User: The target is a bacterial HTH arsR-type domain-containing protein.

Target sequence: MKESAELFKILSVDKRIEIIELLKKEPVSVNALAEALKITQSAVSQHLRILKGAGLVKDERQGYWIYYSLNRDTLEKCRQRLNLICTCGCLGQQTVTEKNLRAKKG

Starting minibinder: SSPAQRRMIREFDKVFDRFIKLVEKEAKKQDEGFENELVEFLENNKRFEEKAVMIDIAFLEEAPQAFKILLAQFEELLLELFEEFKKKRAQ

In silico complex, binder last:
């Protein structure tokens, strides 16, 4: 029972958020991420698989190391999708122009 | 973290806990490796990856309305993928 919760915590939002924040600053290797987050390289690789699969990060080999960086075009597309989701959810309560949610208030 | 982010984490944890309890109940009826295979199935699933990342971005952007909508969709997706996984494993 406790093992299941720990096993599936790799899928939770907490560590991926920390990875994204670190990658905003500069490209980072798996080793560096594991050290910064105090988790295993395997756990970091699992989170990076999710981020790469969605296109939010990209990898590049530099010698023996693989470095990950944010795909900023994808990040912007995600932000645009968030605005559309909020606009659709707000249609029953107010107009999009009146709400002005797409003005990046949040 | 902000008050909005703390509320978002609480809501995510509720969905996560419900899903884990469902998995644990099914795992008792399954052979060894069930949970590890499910994790691998989910993390290699394109729909899961895209939804999970959209939730991450909604959290970072402090967009609680979008987060709530995405989280409801995520729970539905998890249930759908769980049933898909069970069917594949039974073949």
């Amino acid at each position: 029972m406790k093992e299941s919760a720990e096993l599936f915590k790799i899928l939770s939002v907490d560590k991926r958020i920390e990875i994204i924040e670190l990658l905003k600053k500069e490209p980072v290797s798996v080793n560096a991420l594991a050290e910064a987050l105090k988790i295993t390289q395997s756990a970091v690789s699992q989170h990076l698989r999710i981020l790469k699969g969605a296109g939010l990060v990209k990898d590049e080999r530099q010698g023996y190391w693989i470095y990950y960086s944010l795909n900023r075009d994808t990040l912007e597309k995600c932000r645009q999708r968030l605005n559309l989701i909020c606009t659709c959810g707000c249609l029953g309560q107010q107009t999009v122009t009146e709400k002005n949610l797409r003005a990046k208030k949040g | 973290s902000s008050p909005a982010q703390r509320r978002m984490i609480r809501e995510f944890d509720k969905v996560f806990d419900r899903f884990i309890k469902l998995v644990e109940k099914e795992a008792k009826k399954q052979d060894e490796g069930f949970e590890n295979e499910l994790v691998e199935f989910l993390e290699n699933n394109k729909r899961f990856e895209e939804k999970a990342v959209m939730i991450d971005i909604a959290f970072l952007e402090e967009a609680p309305q979008a987060f709530k909508i995405l989280l409801a969709q995520f729970e539905e997706l998890l249930l759908e993928l769980f049933e898909e996984f069970k069917k594949k494993r039974a073949q």

All structures and binding changes here are predictions, not measurements.

The first variant changes binder Ala58, which rests against target Leu82, to Phe. Keep or toss, binding-wise?

Expert: Toss; predicted binding worsens greatly. No reliable bound arrangement emerges, so contacts can't explain the loss, though the ring may be too large for this spot on helix 3.

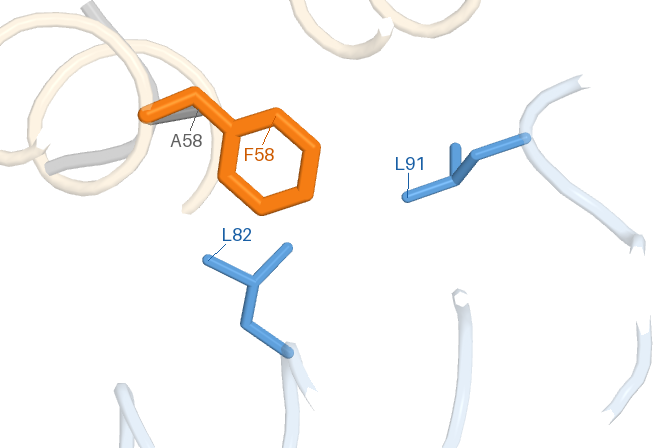
Ala58 to Phe near target Leu82 and Leu91, with the old side chain gray, the new one orange and target residues blue. Here and below, any dashes link polar atoms that lie close in one sampled model; the discussion ignores those that don't recur across predictions.

User: Binder Ala66, in helix 4, grazes target Leu82 and Ile85. What does Ala66 to Met do to binding?

Expert: It sharply weakens predicted binding. Met lies against target Leu82, Ile85 and Cys86, a seemingly suitable hydrophobic match that leaves the loss unexplained.

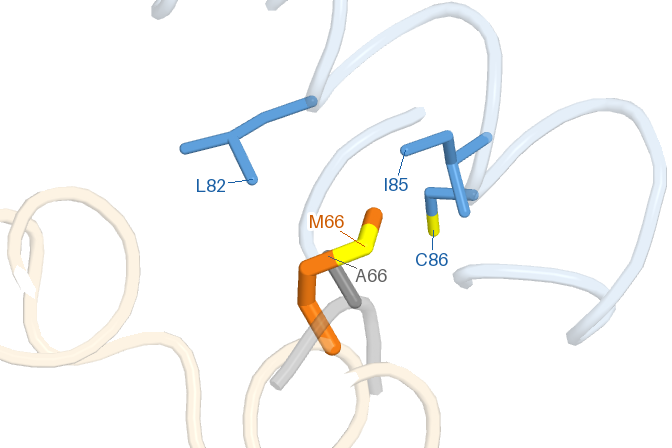
Ala66 to Met beside target Leu82, Ile85 and Cys86.

User: Binder Glu43, in helix 2, touches target Gln46 and Arg49. Should Glu43 to Trp be considered a gain-of-binding variant?

Expert: No, it is predicted to lose heavily. Trp reaches target Ile10, Leu11, Gln46 and Ile50, and binder Glu40 gains a salt bridge to target Arg49. However, binder Phe48 loses target Ile50, suggesting that the bulky ring crowds its neighbor.

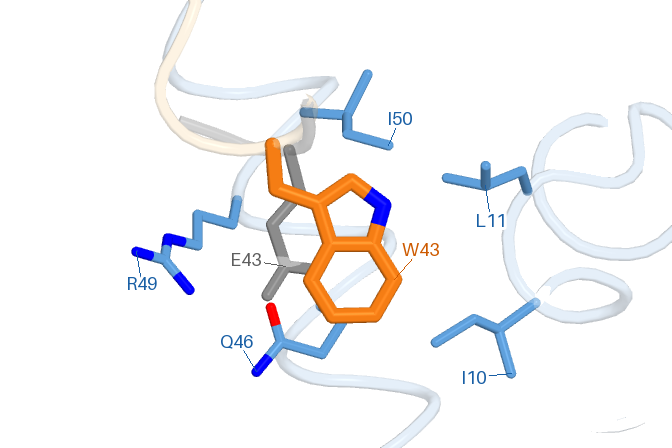
Glu43 to Trp among target Ile10, Leu11, Gln46, Arg49 and Ile50.

User: At the same position, does Glu43 to Leu make a stronger binder than the running best, or a weaker one?

Expert: A stronger one, by prediction, and it becomes the running best. Leu retains target Gln46 and Arg49 and adds Ile10 and Ile50, while binder Glu40 again pairs with Arg49. A medium-sized hydrophobic side chain probably covers the two isoleucines without Trp's crowding.

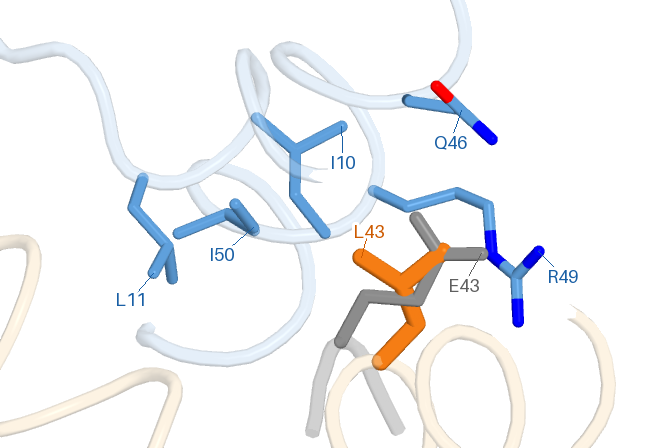
Glu43 to Leu among target Ile10, Leu11, Gln46, Arg49 and Ile50.

User: Binder Met54, in helix 3, lies against target Cys78, Arg81 and Leu82. Is the binder worse than the running best after Met54 to Trp?

Expert: Yes, it is expected to bind far worse. Trp meets the same three target residues, so contacts alone don't explain it. Flexible Met may follow this surface better than a rigid ring can.

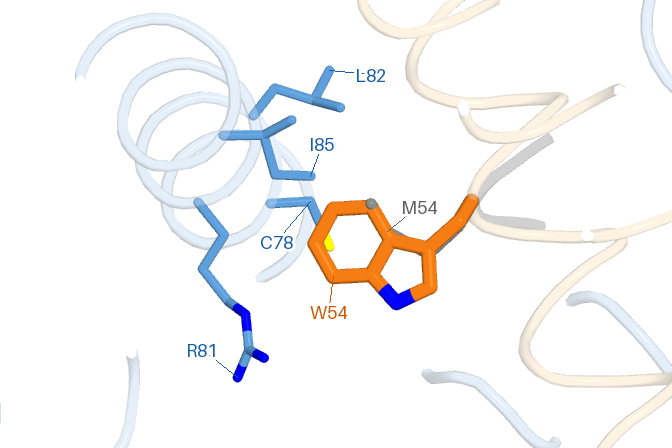
Met54 to Trp beside target Cys78, Arg81, Leu82 and Ile85.

User: With Leu43 in place, binder Ala58 still rests against target Leu82. In this background, is the Ala58 to Phe variant worse at binding than the running best?

Expert: Yes, far worse in the prediction. Phe touches only target Leu82, as Ala does, and binder Ile57 and Leu60 pick up target Leu56 and Ile20, respectively. These contacts don't account for the drop, but losses in both backgrounds suggest there is little room here.

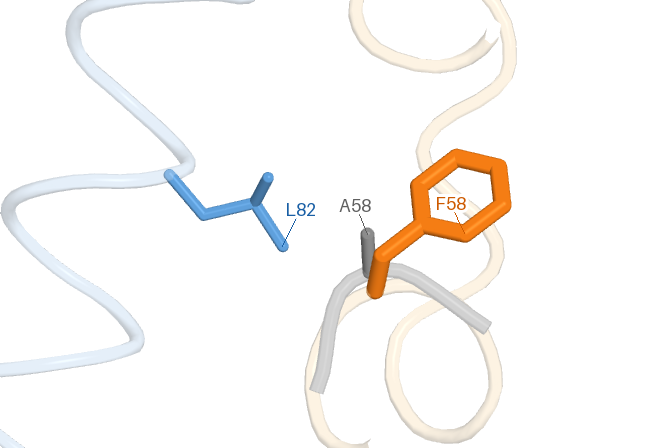
Ala58 to Phe beside target Leu82.

User: Binder Glu40, in helix 2, forms a salt bridge with target Arg49. Glu40 to Phe: keep or toss?

Expert: Toss; modelled binding worsens. Phe finds no lasting target contact, and losing the charge pair is the likely cost.

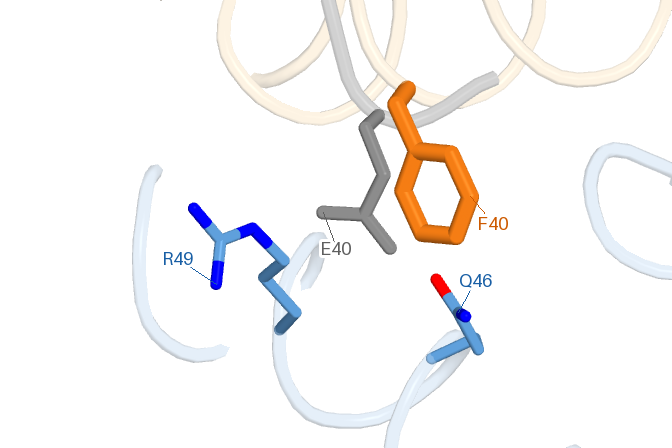
Glu40 to Phe near target Gln46 and Arg49.

User: Binder Phe16 touches target Phe8 and Leu11, binder Ile57 meets target Cys78, and binder Phe74 grazes target Leu11. What do Phe16 to Met, Ile57 to Ala and Phe74 to Lys do together?

Expert: They greatly weaken predicted binding, and the binder has no dependable placement. Shrinking Ile57 or putting a charge near target Leu11 could hurt, but no single edit can be blamed.

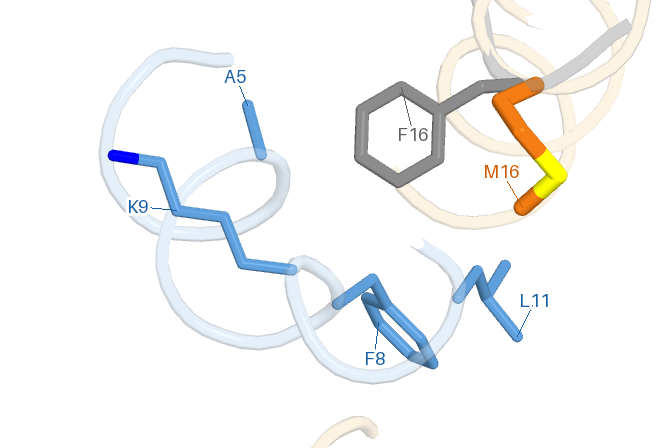
Phe16 to Met, overlaid on the earlier design's pose, near target Ala5, Phe8, Lys9 and Leu11.

User: Binder Glu24 hydrogen-bonds to target Ser4, binder Val39 touches target Leu7, and binder Leu60 meets target Ile17 and Glu21. Do Glu24 to Val, Val39 to Met and Leu60 to Arg make a gain-of-binding variant?

Expert: No, the computed loss is large. The binder shifts, its Met39 meets target Leu91, and its Val24 and Arg60 have no steady partners. Giving up a hydrogen bond and hydrophobic contacts together may unseat it.

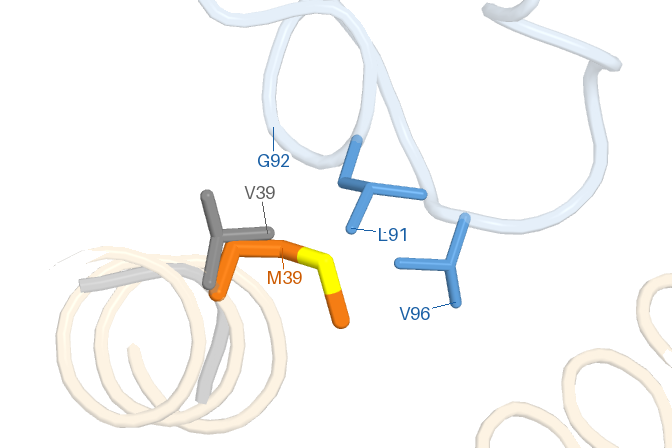
Val39 to Met, with the old binder overlaid on the variant's pose, near target Leu91, Gly92 and Val96.

User: Back in helix 1, binder Phe16 sits against target Phe8 and Leu11. Which better describes Phe16 to Ala: stronger than the running best, or weaker?

Expert: Stronger, as modelled, so it is carried forward. Ala keeps target Leu11, binder Ile20 gains that contact too, and binder Phe19 and Val23 reach target Leu7. Removing the ring may let the whole helix settle against these leucines.

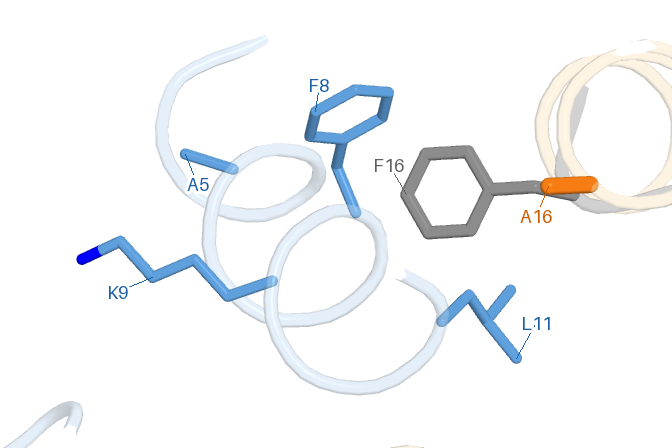
Phe16 to Ala near target Ala5, Phe8, Lys9 and Leu11.

User: Binder loop residue Glu32 brushes target Glu3, binder Glu49 touches target Ile50 and Gly53, and binder Ala66 grazes target Leu82 and Ile85. Is the binder worse after Glu32 to Pro, Glu49 to Ala and Ala66 to Arg?

Expert: No, it is predicted to bind better, and all three join the running best. Pro32 has no stable contact, while Ala49 keeps target Ile50 and Gly53 and adds Ala54. Arg66 lies along target Leu82, Ile85 and Thr87, hydrogen-bonding to the backbone of the first two, which Met66 does not do. Those bonds may help, as may a small, uncharged residue on a nonpolar patch, but the credit can't be divided.

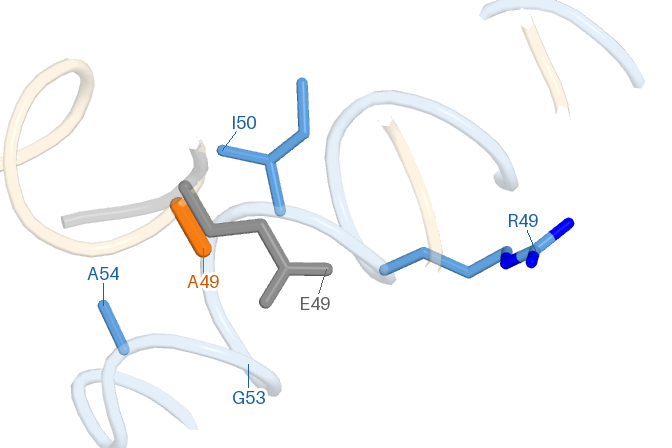
Glu49 to Ala beside target Arg49, Ile50, Gly53 and Ala54.

User: Binder Glu35, in helix 2, touches target Glu3 and hydrogen-bonds to target Ser4's side chain and backbone. Is the Glu35 to Asn variant worse at binding than the running best?

Expert: No, they're comparable in the prediction, and Glu35 stays. Asn instead hydrogen-bonds to the backbone of target Glu3, which may compensate.

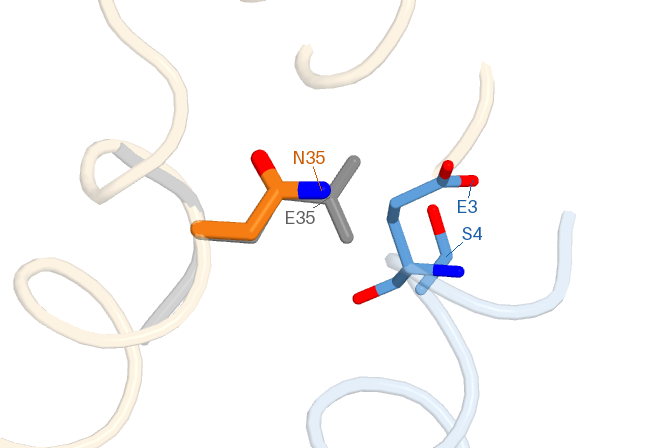
Glu35 to Asn near target Glu3 and Ser4.

User: Binder Ile9, in helix 1, only skims target Val13 and Asp14. Ile9 to Asn: keep or toss?

Expert: Either. Predicted binding is about the same, and Ile9 remains. Asn skims the same residues, so this position probably contributes little.

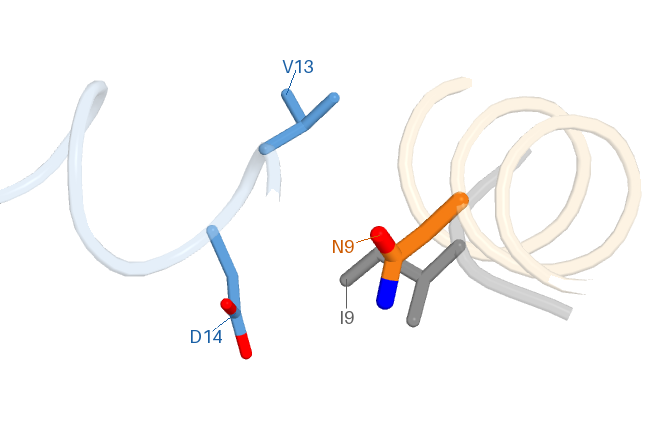
Ile9 to Asn near target Val13 and Asp14.

User: Binder Leu43 covers target Ile10, Gln46, Arg49 and Ile50, binder Arg66 makes its backbone bonds, and binder Leu70 touches target Ile85. What do Leu43 to Ala, Arg66 to Val and Leu70 to Glu do to binding?

Expert: They weaken computed binding and are dropped. Ala43 scarcely reaches target Arg49 and Ile50, Val66 touches target Leu82, Ile85 and Cys86 without hydrogen bonds, and Glu70 only brushes Ile85. Any of these losses could contribute.

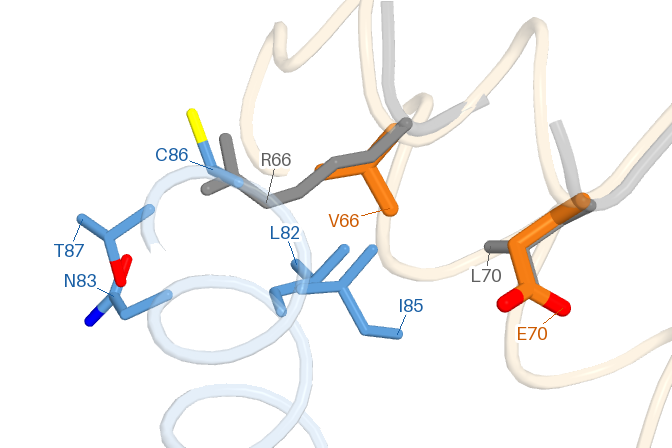
Arg66 to Val and Leu70 to Glu near target Leu82, Ile85, Cys86 and Thr87.

User: Binder Leu42, in helix 2, rests on target Ile10. Should Leu42 to Lys count as a gain-of-binding variant?

Expert: No, predicted binding falls steeply, with no trustworthy complex to inspect. A charge is probably poorly tolerated against this hydrophobic surface.

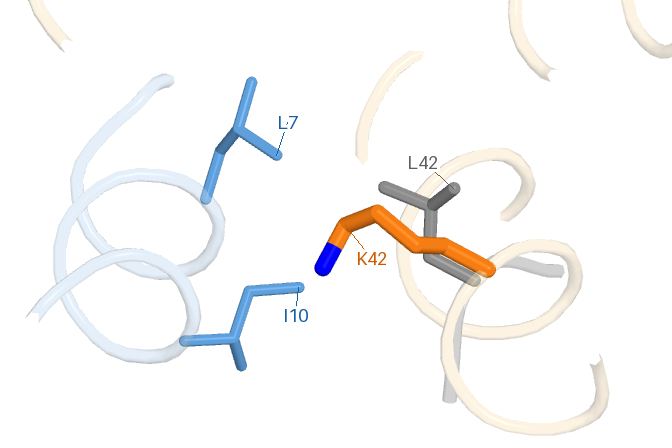
Leu42 to Lys, overlaid on the earlier design's pose, near target Leu7 and Ile10.

User: Binder Glu40 pairs with target Arg49, binder Lys46 grazes target Gly53, and binder Met54 meets target Cys78, Arg81 and Leu82. Do Glu40 to Gln, Lys46 to Leu and Met54 to Val give a stronger binder or a weaker one?

Expert: A much weaker one, by prediction, with no convincing bound structure. Losing the salt bridge and Met's reach may both matter, but their effects aren't separated here.

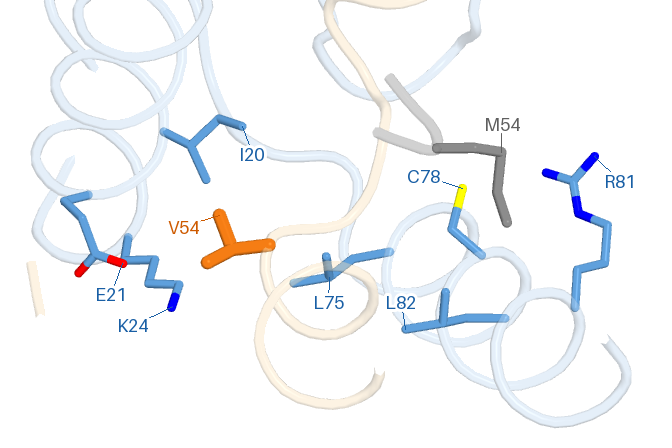
Met54 to Val, overlaid on the earlier design's pose, near target residues including Cys78, Arg81 and Leu82.

User: Which design is best overall, and what does this target want from a binder?

Expert: The best carries Phe16 to Ala, Glu32 to Pro, Glu43 to Leu, Glu49 to Ala and Ala66 to Arg. It is predicted to bind far better than the start, with a confidently modelled interface.

Final sequence: SSPAQRRMIREFDKVADRFIKLVEKEAKKQDPGFENELVEFLLNNKRFAEKAVMIDIAFLEEAPQRFKILLAQFEELLLELFEEFKKKRAQ

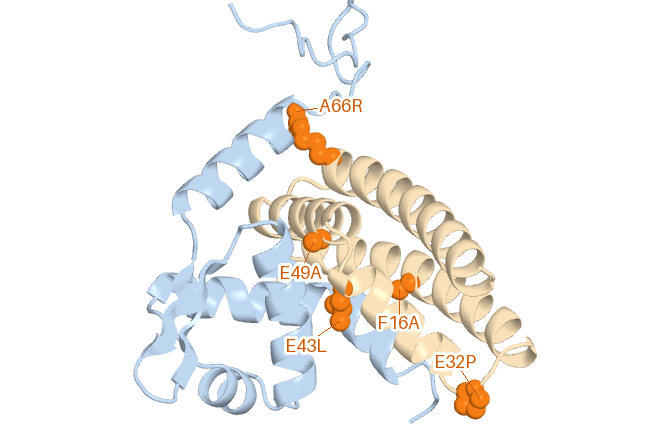
The final complex, with the target pale blue, the binder pale orange and side chains that differ from the start as orange spheres.

The predictions favor moderately sized hydrophobic side chains on the target's nonpolar patches: binder Leu42 and Leu43 on target Ile10, with Leu43 also reaching Ile50, and flexible binder Met54 beside target Cys78 and Leu82. They favor small residues at binder positions 16 and 58, and possibly 49.

Around those contacts, they favor an acid at binder position 40 facing target Arg49, and possibly Arg66 bonding to the target backbone. Binder Asp56 and Glu61 also pair with target Arg16 and Arg79, respectively, though no variant tests them. Binder positions 9 and 35 tolerate Asn.

The predictions disfavor bulky rings at binder positions 40, 43, 54 and 58, Met at 66, and Lys at 42. Touching more target residues is not enough; a side chain apparently also has to leave its neighbors room to fit.